Redesigning a Minibinder Against a Maize Response Regulator

The surface covered by this binder was a shallow, mixed patch on a response regulator from Zea mays, a member of a family of signalling proteins that are switched by phosphorylation. Its middle was greasy, built from leucine and alanine side chains. Around that middle lay acidic residues, a loop with exposed backbone, and a more distant basic corner. A binder therefore had to bury nonpolar side chains in the center and match charges and hydrogen bonds at the rim.

The binder was a minibinder of 87 residues. Every structure and every outcome below was computed, and none was measured, so whether any of these designs really binds is unknown.

Target sequence: MAAAAPAPASVAPSSAPKATGDSRKTVVSVDASELEKHVLAVDDSSVDRAVIARILRGSRYRVTAVESATRALELLALGLLPDVSMIITDYWMPGMTGYELLKCVKESAALRGIPVVIMSSENVPTRITRCLEEGAEGFLLKPVRPADVSRLCSRIR
Starting binder sequence: MKSSKSKLKAKFNRAADILMMLIRTSPNSEDDEEKREVKAEIKELKADKDGSSPSTYQYLERLLRKFLRRREERMREEERERERERN

This is the structural model for those sequences.
């Protein structure tokens, strides 16, 4: 005899985010806690960062977007990000590059299981090979398209 | 029941692992004595059954930020040195 299913009172958030004054999300109403997978996006360009975050959120991923590899490592190391399923990072960034971020992640026992995807505006075969040899899950040429993201995310589990 | 001490210990171990990785992958030419001292301190804190206290975790957090900032500044300095050598 099947028991009555619990009635999840999950409510579609109709209290959609509202942009108020500052475009930096004084609205915090994107309900990221309802998304299944979490992507950490790293890009020092505010425009490119916004683009990749929008593509990922459009594919129903929870996204934390940061402007530097150092901040990404800080968040990962301090456990401030729940269950990151993938890191997607730009290659060239001031200070620590996406390549250095990739190496740090793969050199850490706690983090090496997280897939890392590199984004770049340049198609340089030796750079692509080097990233893949260091354990990158993929390498994407900008502009990144939703189909590129879908293919990569379907492989991360 | 889930122990909040167990969750804090997991956070501590993750941060410690990443700090040890930052130390291991840093250039050999600097701070070898400091690297040894931090490694020993982290081992001591991991062995302490009460080492996952919030204050101990905050200390590890400061160490982690210190080494992350140091790495970033070193890489920026190396970029500036390369620009000077192009003359």
């Amino acid at each position: 005899m099947a028991a009555a299913a619990p009635a999840p009172a999950s409510v579609a958030p109709s209290s959609a985010p509202k942009a108020t004054g500052d475009s930096r999300k004084t609205v915090v109403s994107v309900d990221a806690s309802e998304l299944e997978k979490h992507v950490l996006a790293v890009d020092d360009s505010s425009v490119d960062r916004a683009v990749i975050a929008r593509i990922l959120r459009g594919s129903r991923y929870r996204v934390t977007a940061v402007e530097s590899a150092t901040r990404a490592l800080e968040l990962l190391a301090l456990g401030l990000l729940p269950d990151v399923s993938m890191i997607i990072t730009d290659y060239w960034m001031p200070g620590m590059t996406g390549y250095e971020l990739l190496k740090c992640v793969k050199e850490s026992a706690a983090l090496r299981g997280i897939p890392v995807v590199i984004m770049s505006s340049e198609n340089v075969p030796t750079r692509i090979t080097r990233c893949l040899e260091e354990g990158a899950e993929g390498f994407l040429l900008k502009p990144v398209r939703p189909a590129d993201v879908s293919r990569l995310c379907s492989r991360i589990r | 029941m889930k122990s909040s001490k167990s969750k804090l210990k997991a956070k501590f171990n993750r941060a410690a692992d990443i700090l040890m990785m930052l130390i291991r992958t840093s250039p050999n030419s600097e701070d070898d004595e400091e690297k040894r001292e931090v490694k020993a301190e982290i081992k001591e804190l991991k062995a302490d059954k009460d080492g996952s206290s919030p204050s101990t975790y905050q200390y590890l957090e400061r160490l982690l930020r210190k080494f992350l900032r140091r790495r970033e500044e070193r890489m920026r300095e190396e970029e500036r040195e390369r620009e000077r050598e192009r003359n």

On the target, the greasy center comprised Leu73, Leu76, Ala77, Leu78 and Leu111. Glu74, Glu100 and Glu107 supplied negative charge, the loop ran from Tyr91 to Thr97, and Arg127 and Arg130 formed the basic corner. In the starting model, helix 1 of the binder lay across Ala77, Leu111 and the Cys104 to Ser108 stretch, while helix 3 covered Thr70 to Leu78. In each round, substitutions were made in the best design so far, called the template, and were carried forward only if the prediction improved.

Round 1. The substitutions were p.Met21Val/p.Arg76Ala. For this binder, the pair was predicted to help binding, and it became the new template. Met21, on helix 1, had packed against the target's Cys104, Glu107 and Ser108, and Val21 kept all three contacts with a smaller side chain. Residue 76, at the start of helix 4, lay only at the fringe of the target's Gly95 before and after. The contacts hardly changed, so they did not explain the gain or show which substitution produced it.

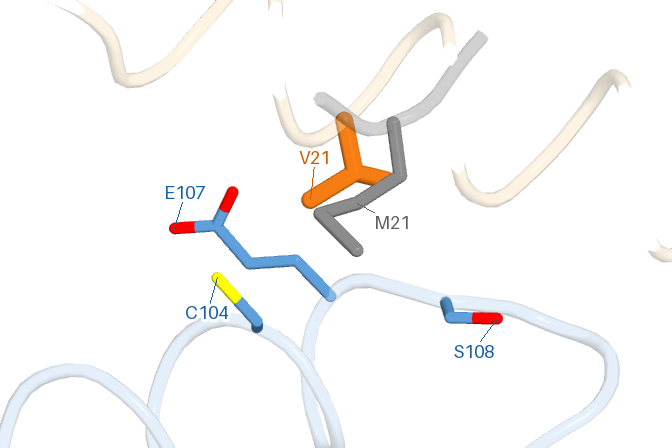
Binder p.Met21Val beside the target's Cys104, Glu107 and Ser108, with the old side chain in gray, the new one in orange and the target in blue. Here and below, any dashes link polar atoms that lie close in one sampled model; some don't hold up in repeat predictions, and the text doesn't count them.

Round 2. Next came p.Asp17Glu/p.Leu68Glu. Probably, these left the binder holding the target much less tightly, and the template stayed as it was. In the template, Asp17 on helix 1 hydrogen-bonded to the target's Ser108 and to the backbone of Ala109, while Leu68 on helix 3 packed against Thr70, Leu73 and Glu74. The altered binder could not be placed reliably, so its new contacts could not be read. One likely factor was the negative charge that Glu68 would bring to a site containing Leu73 and the acidic Glu74, though the pair was never separated.

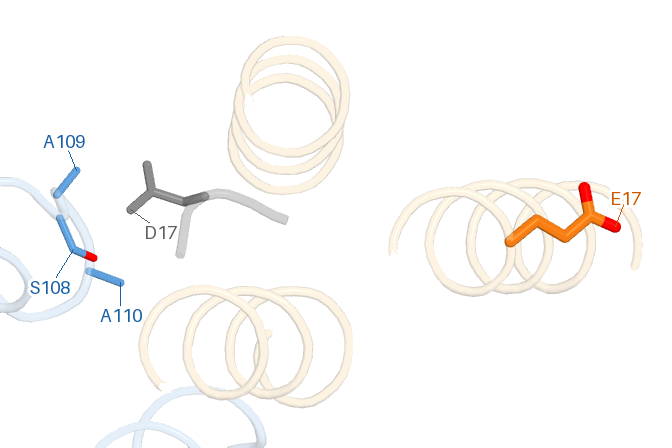
Binder p.Asp17Glu, laid onto the earlier design's pose, near the target's Ser108, Ala109 and Ala110.

Round 3. Here the template received p.Asp17Glu/p.Val21Arg. As a result, predicted affinity decreased sharply, and the template was kept. Val21 had packed against the target's Cys104, Glu107 and Ser108, and Asp17 had made the hydrogen bonds described in round 2. Again the model offered no trustworthy arrangement of the complex. A long, charged arginine may have suited the space filled by a compact valine poorly, but p.Asp17Glu was present too and could have contributed.

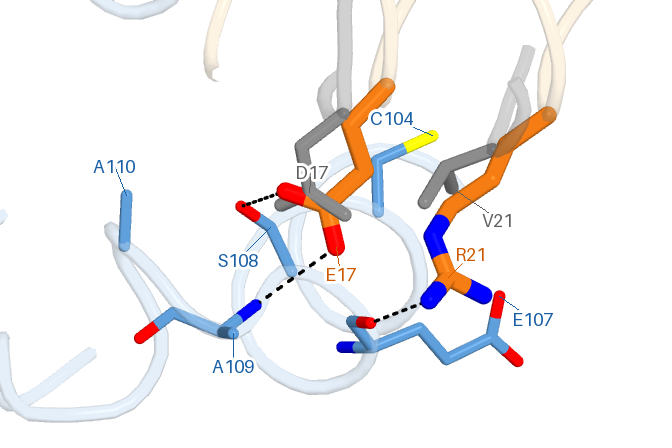
Binder p.Val21Arg and p.Asp17Glu near the target's Cys104, Glu107, Ser108, Ala109 and Ala110.

Round 4. The substitutions were p.Arg14His/p.Met75Ser. For this binder, they were predicted to help binding, and the pair entered the template. Arg14, on helix 1, had packed against the target's Ala110; His14 instead packed against Ala77, and its side chain hydrogen-bonded to the backbone of Leu76. Met75, in the loop before helix 4, had packed against Gly95 and Glu100; Ser75 kept the Gly95 contact and added a side-chain hydrogen bond to that residue's backbone. The gain plausibly came from small polar groups meeting exposed backbone, with the two contributions unresolved.

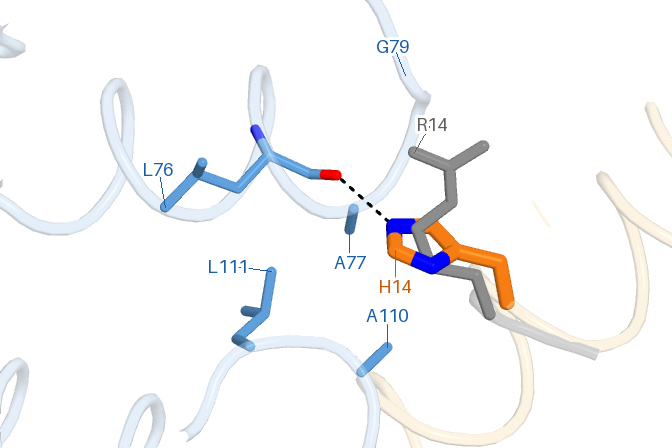
Binder p.Arg14His near the target's Leu76, Ala77, Gly79, Ala110 and Leu111.

Round 5. Two neighbors on helix 3 changed together, p.Leu64Ile/p.Arg65His. Probably, this left the binder holding the target much less tightly, and the template did not change. Leu64 had packed against the target's Ala77 and Leu78, whereas Ile64 touched only Ala77. Arg65 had formed a salt bridge with Glu74; His65 still packed there and made a hydrogen bond, but the salt bridge was gone. Its loss may have mattered, although the weaker packing at position 64 could not be excluded.

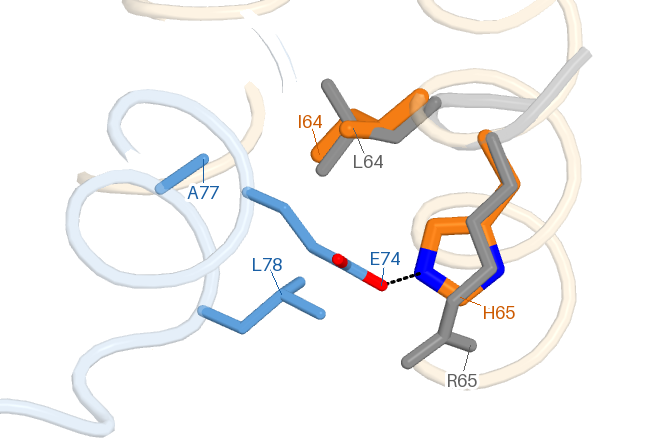
Binder p.Arg65His and p.Leu64Ile near the target's Glu74, Ala77 and Leu78.

Round 6. The template then received p.Ala15Asp/p.Ile18Ser, both on helix 1. As a result, predicted affinity decreased sharply, and the template was retained. Ala15 had made only slight contact with the target's Ala77 and Leu78, while Ile18 had packed against Leu73, Ala77 and Leu111. No dependable pose emerged for the variant. Both replacements brought polarity to a greasy area, which probably disfavored them, but their separate effects remained unknown.

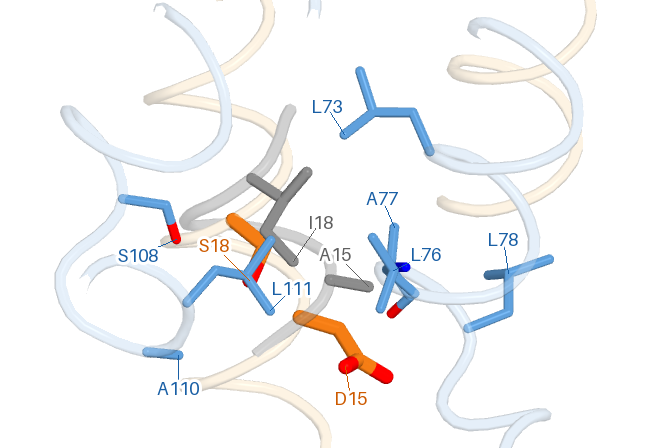
Binder p.Ile18Ser and p.Ala15Asp, laid onto the earlier design's pose, near the target's Leu73, Leu76, Ala77, Leu78, Ser108, Ala110 and Leu111.

Round 7. Two aromatic residues were introduced on helix 3 by p.Glu61Trp/p.Arg65Tyr. For this binder, the pair was predicted to hinder binding severely, and the template stood. Glu61 had packed against the target's Leu78, and Arg65 had both packed against Glu74 and formed a salt bridge with it. The model could not settle on how the new binder sat. Tyrosine cannot supply the positive charge that paired with Glu74, a plausible part of the loss, while the bulk of Trp61 may also have counted.

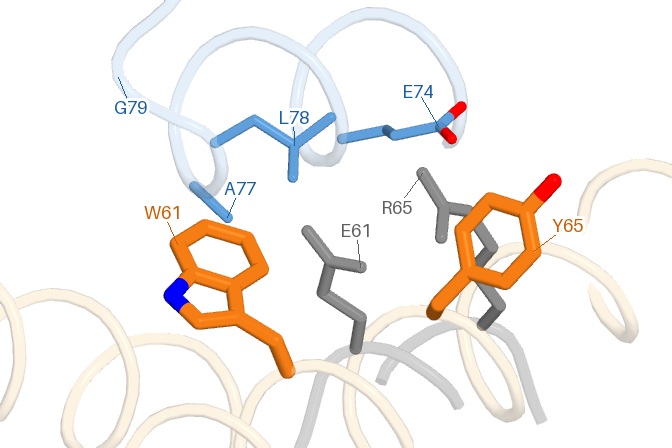
Binder p.Glu61Trp and p.Arg65Tyr near the target's Glu74, Ala77, Leu78 and Gly79.

Round 8. The changes were p.His14Phe/p.Val21Ile on helix 1. Probably, they left the binder holding the target less tightly, and the template was unchanged. His14 had packed against the target's Ala77 and hydrogen-bonded to the backbone of Leu76. Phe14 packed against Leu76, Ala110 and Leu111, but its side chain cannot form such a hydrogen bond, which may explain some of the decline. Ile21 kept the contacts of Val21, while Leu64, itself unaltered, no longer packed against Ala77.

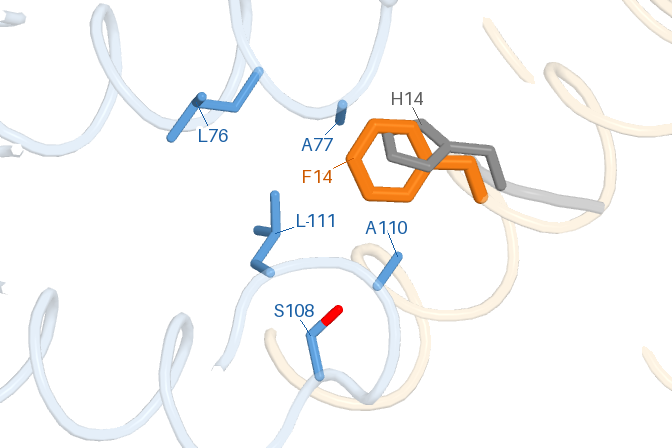
Binder p.His14Phe near the target's Leu76, Ala77, Ser108, Ala110 and Leu111.

Round 9. This round tested p.Arg71Glu/p.Ser75Met. As a result, predicted affinity decreased sharply, and the template remained in place. Arg71, on helix 3, had packed against the target's Met96, and the side chain of Ser75 had hydrogen-bonded to the backbone of Gly95. The variant's position on the target was too uncertain to interpret. Since methionine had occupied position 75 in the starting design, the reversal of charge at position 71 was the more likely cause, though this was not tested alone.

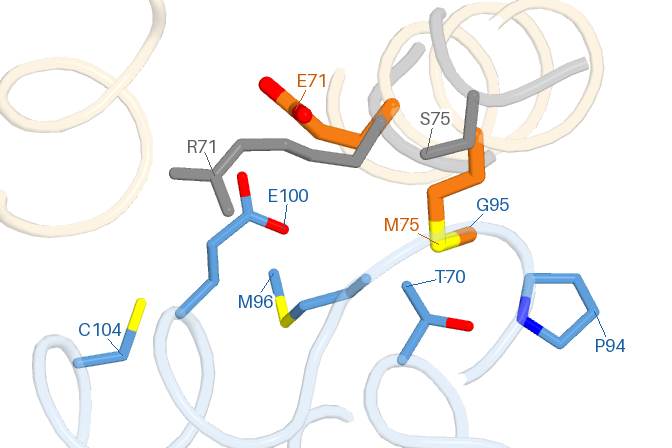
Binder p.Ser75Met and p.Arg71Glu, laid onto the earlier design's pose, near the target's Thr70, Pro94, Gly95, Met96, Glu100 and Cys104.

Round 10. Helix 3 was altered again, by p.Glu61Gln/p.Leu68Ile. For this binder, the pair was predicted to hinder binding severely, and the template was kept. Gln61 still packed against the target's Leu78. Ile68 kept Thr70 and Glu74 but lost Leu73, a greasy contact that may have been important. Elsewhere, His14 gained packing against Ala110 and Leu111, and Asp17 hydrogen-bonded to Ser108. The contacts alone did not account for so large a drop.

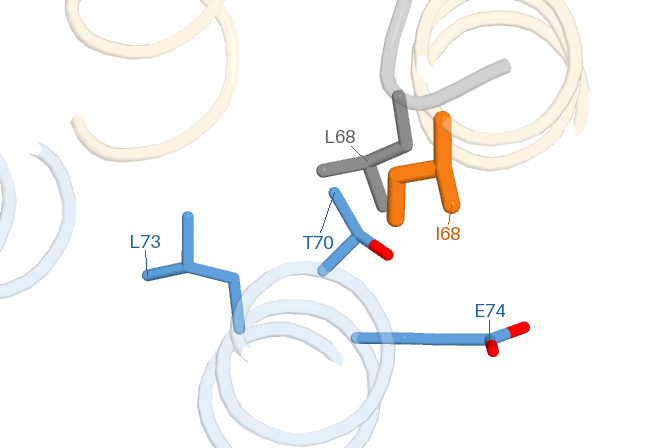
Binder p.Leu68Ile near the target's Thr70, Leu73 and Glu74.

Round 11. The substitutions were p.Leu22Ile/p.Glu72Gln. Probably, they left the binder holding the target more tightly, and they were carried forward into a new template. Leu22, on helix 1, had only grazed the target's Leu73, Met96 and Cys104, whereas Ile22 packed against Leu73. Glu72, on helix 3, had hydrogen-bonded to Thr70; Gln72 kept that bond, packed against Thr70 and added a side-chain hydrogen bond to the backbone of Pro94. Nearby, Arg71 formed a salt bridge with Glu100, and Arg74 hydrogen-bonded to the backbone of Gly95. The added contacts fit the gain but did not divide the credit.

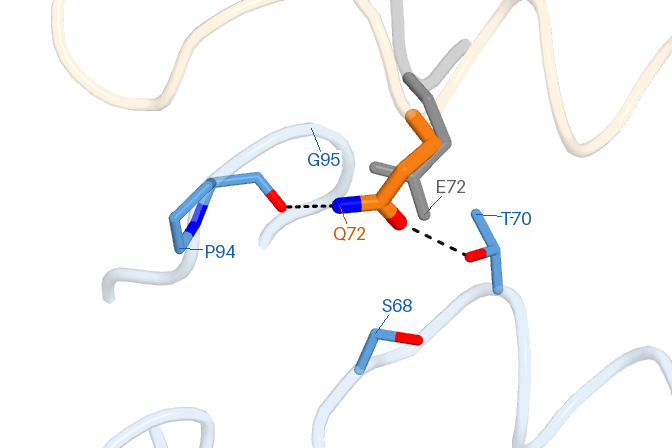
Binder p.Glu72Gln near the target's Ser68, Thr70, Pro94 and Gly95.

Round 12. The new template was given p.Glu61Asp/p.Glu83Arg. As a result, predicted affinity decreased, and the template was retained. Asp61 still packed against the target's Leu78. Glu83, on helix 4, had hydrogen-bonded to Tyr91 and formed salt bridges with Arg127 and Arg130; Arg83 had no lasting contact. Placing positive charge opposite two arginines was a likely reason, although p.Glu61Asp was not ruled out.

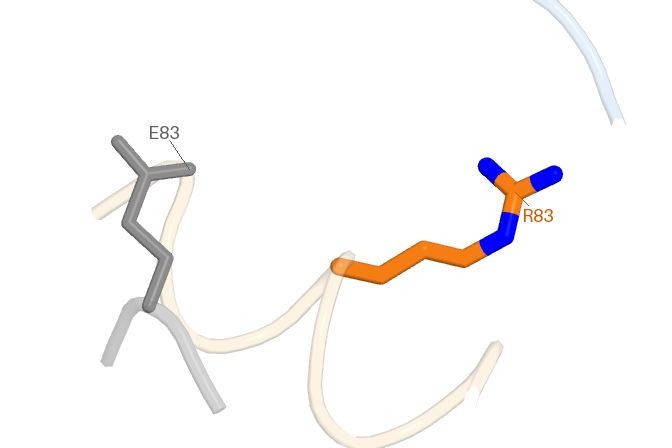
Binder p.Glu83Arg, with the old binder laid onto the new pose and no target residue close enough to be drawn.

Round 13. Two helix 1 positions changed in p.Ile18Phe/p.Thr25Asn. For this binder, the pair was predicted to be about neutral for binding, so the template was not replaced. Ile18 had packed against the target's Ala77 and Leu111; Phe18 reached those and also Leu73, Leu76, Cys104 and Ser108. Asn25 packed against Lys103 and Cys104 and hydrogen-bonded to Glu107. Against these gains, Arg74 lost its hydrogen bonds to Gly95, which may have offset them.

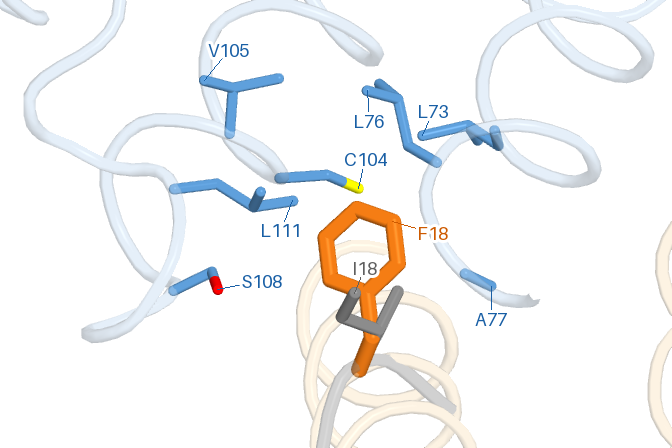
Binder p.Ile18Phe near the target's Leu73, Leu76, Ala77, Cys104, Val105, Ser108 and Leu111.

Round 14. Helix 1 received two prolines, p.Ala15Pro/p.Arg24Pro. Probably, these left the binder holding the target much less tightly, and the template stayed. Ala15 had lain lightly against the target's Ala77, and Arg24 had formed a salt bridge with Glu107. No contact in the variant could be modelled with confidence. Proline fits poorly within a helix, so a disturbed helix 1 was a reasonable explanation, with neither proline singled out.

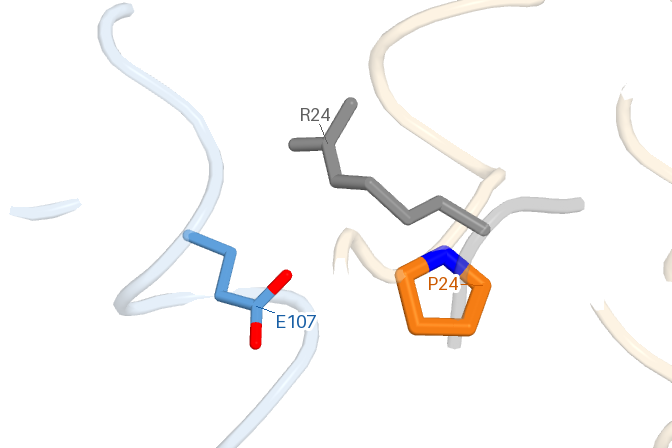
Binder p.Arg24Pro, laid onto the earlier design's pose, near the target's Glu107.

Round 15. The substitutions were p.Ile18Phe/p.Glu79Gln. As a result, predicted affinity roughly held, and the template was not replaced. Phe18 again packed more widely than Ile18, reaching the target's Leu73, Leu76, Cys104 and Ser108 as well as Ala77 and Leu111. Glu79, on helix 4, had packed against Trp92 and Thr97 with its like charge close to Glu100; Gln79 made no steady contact. Arg74 also lost its bonds to Gly95 and its salt bridge with Glu100, losses that may have balanced the wider packing.

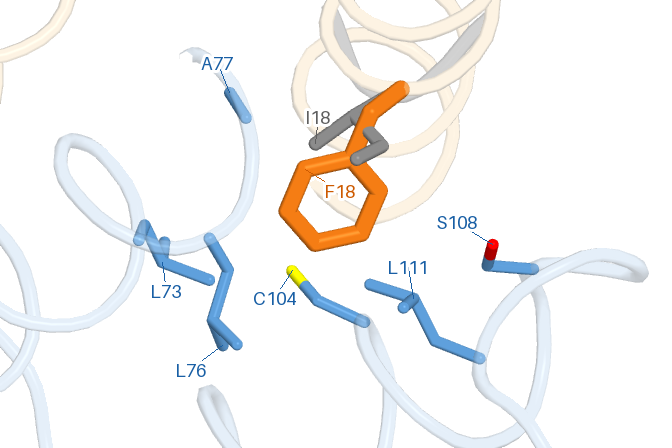
Binder p.Ile18Phe near the target's Leu73, Leu76, Ala77, Cys104, Ser108 and Leu111.

The overall best was therefore the template from round 11, carrying p.Arg14His/p.Met21Val/p.Leu22Ile/p.Glu72Gln/p.Met75Ser/p.Arg76Ala. It was predicted to bind far better than the starting design.

Final binder sequence: MKSSKSKLKAKFNHAADILMVIIRTSPNSEDDEEKREVKAEIKELKADKDGSSPSTYQYLERLLRKFLRRRQERSAEEERERERERN

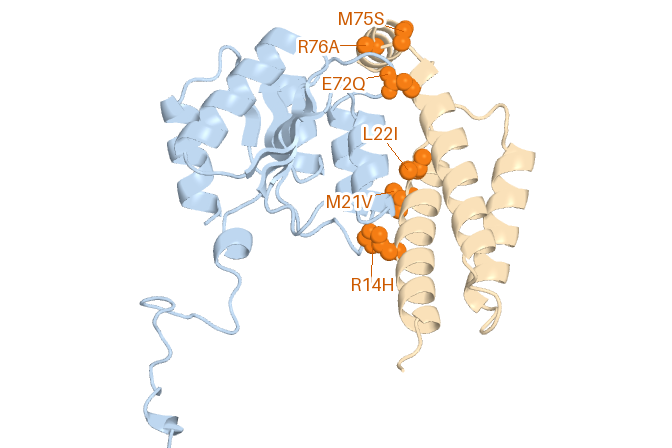
The whole final complex, with the target in pale blue, the binder in pale orange and the side chains that differ from the start shown as orange spheres.

What this target wanted, as far as the predictions show, was a greasy center with a matched polar rim. For the center, they favored nonpolar side chains at binder positions 18, 21, 22, 64 and 68. Isoleucine and phenylalanine served about equally at 18 in the pairs tried, and valine was the favored choice at 21. Leucine was kept at 64 and 68, where even isoleucine appeared in pairs that fared far worse. Polar or charged replacements at 18, 21 and 68 also fell in failing pairs.

At the rim, the predictions favored charges opposite to the target's: arginine at 65 facing Glu74, at 24 facing Glu107, and at 71 and 74 facing Glu100, with glutamate at 83 facing Arg127 and Arg130. Small or neutral polar side chains suited the exposed backbone, with histidine at 14, glutamine at 72 and serine at 75. Asp17 and Glu61 were best left alone, since every pair that altered them fared worse, though neither was tested by itself. The changes to avoid were charge reversals at the rim, polar groups in the center and prolines in helix 1. Because substitutions always came in pairs, each of these lessons is a lead to test singly, not a settled rule.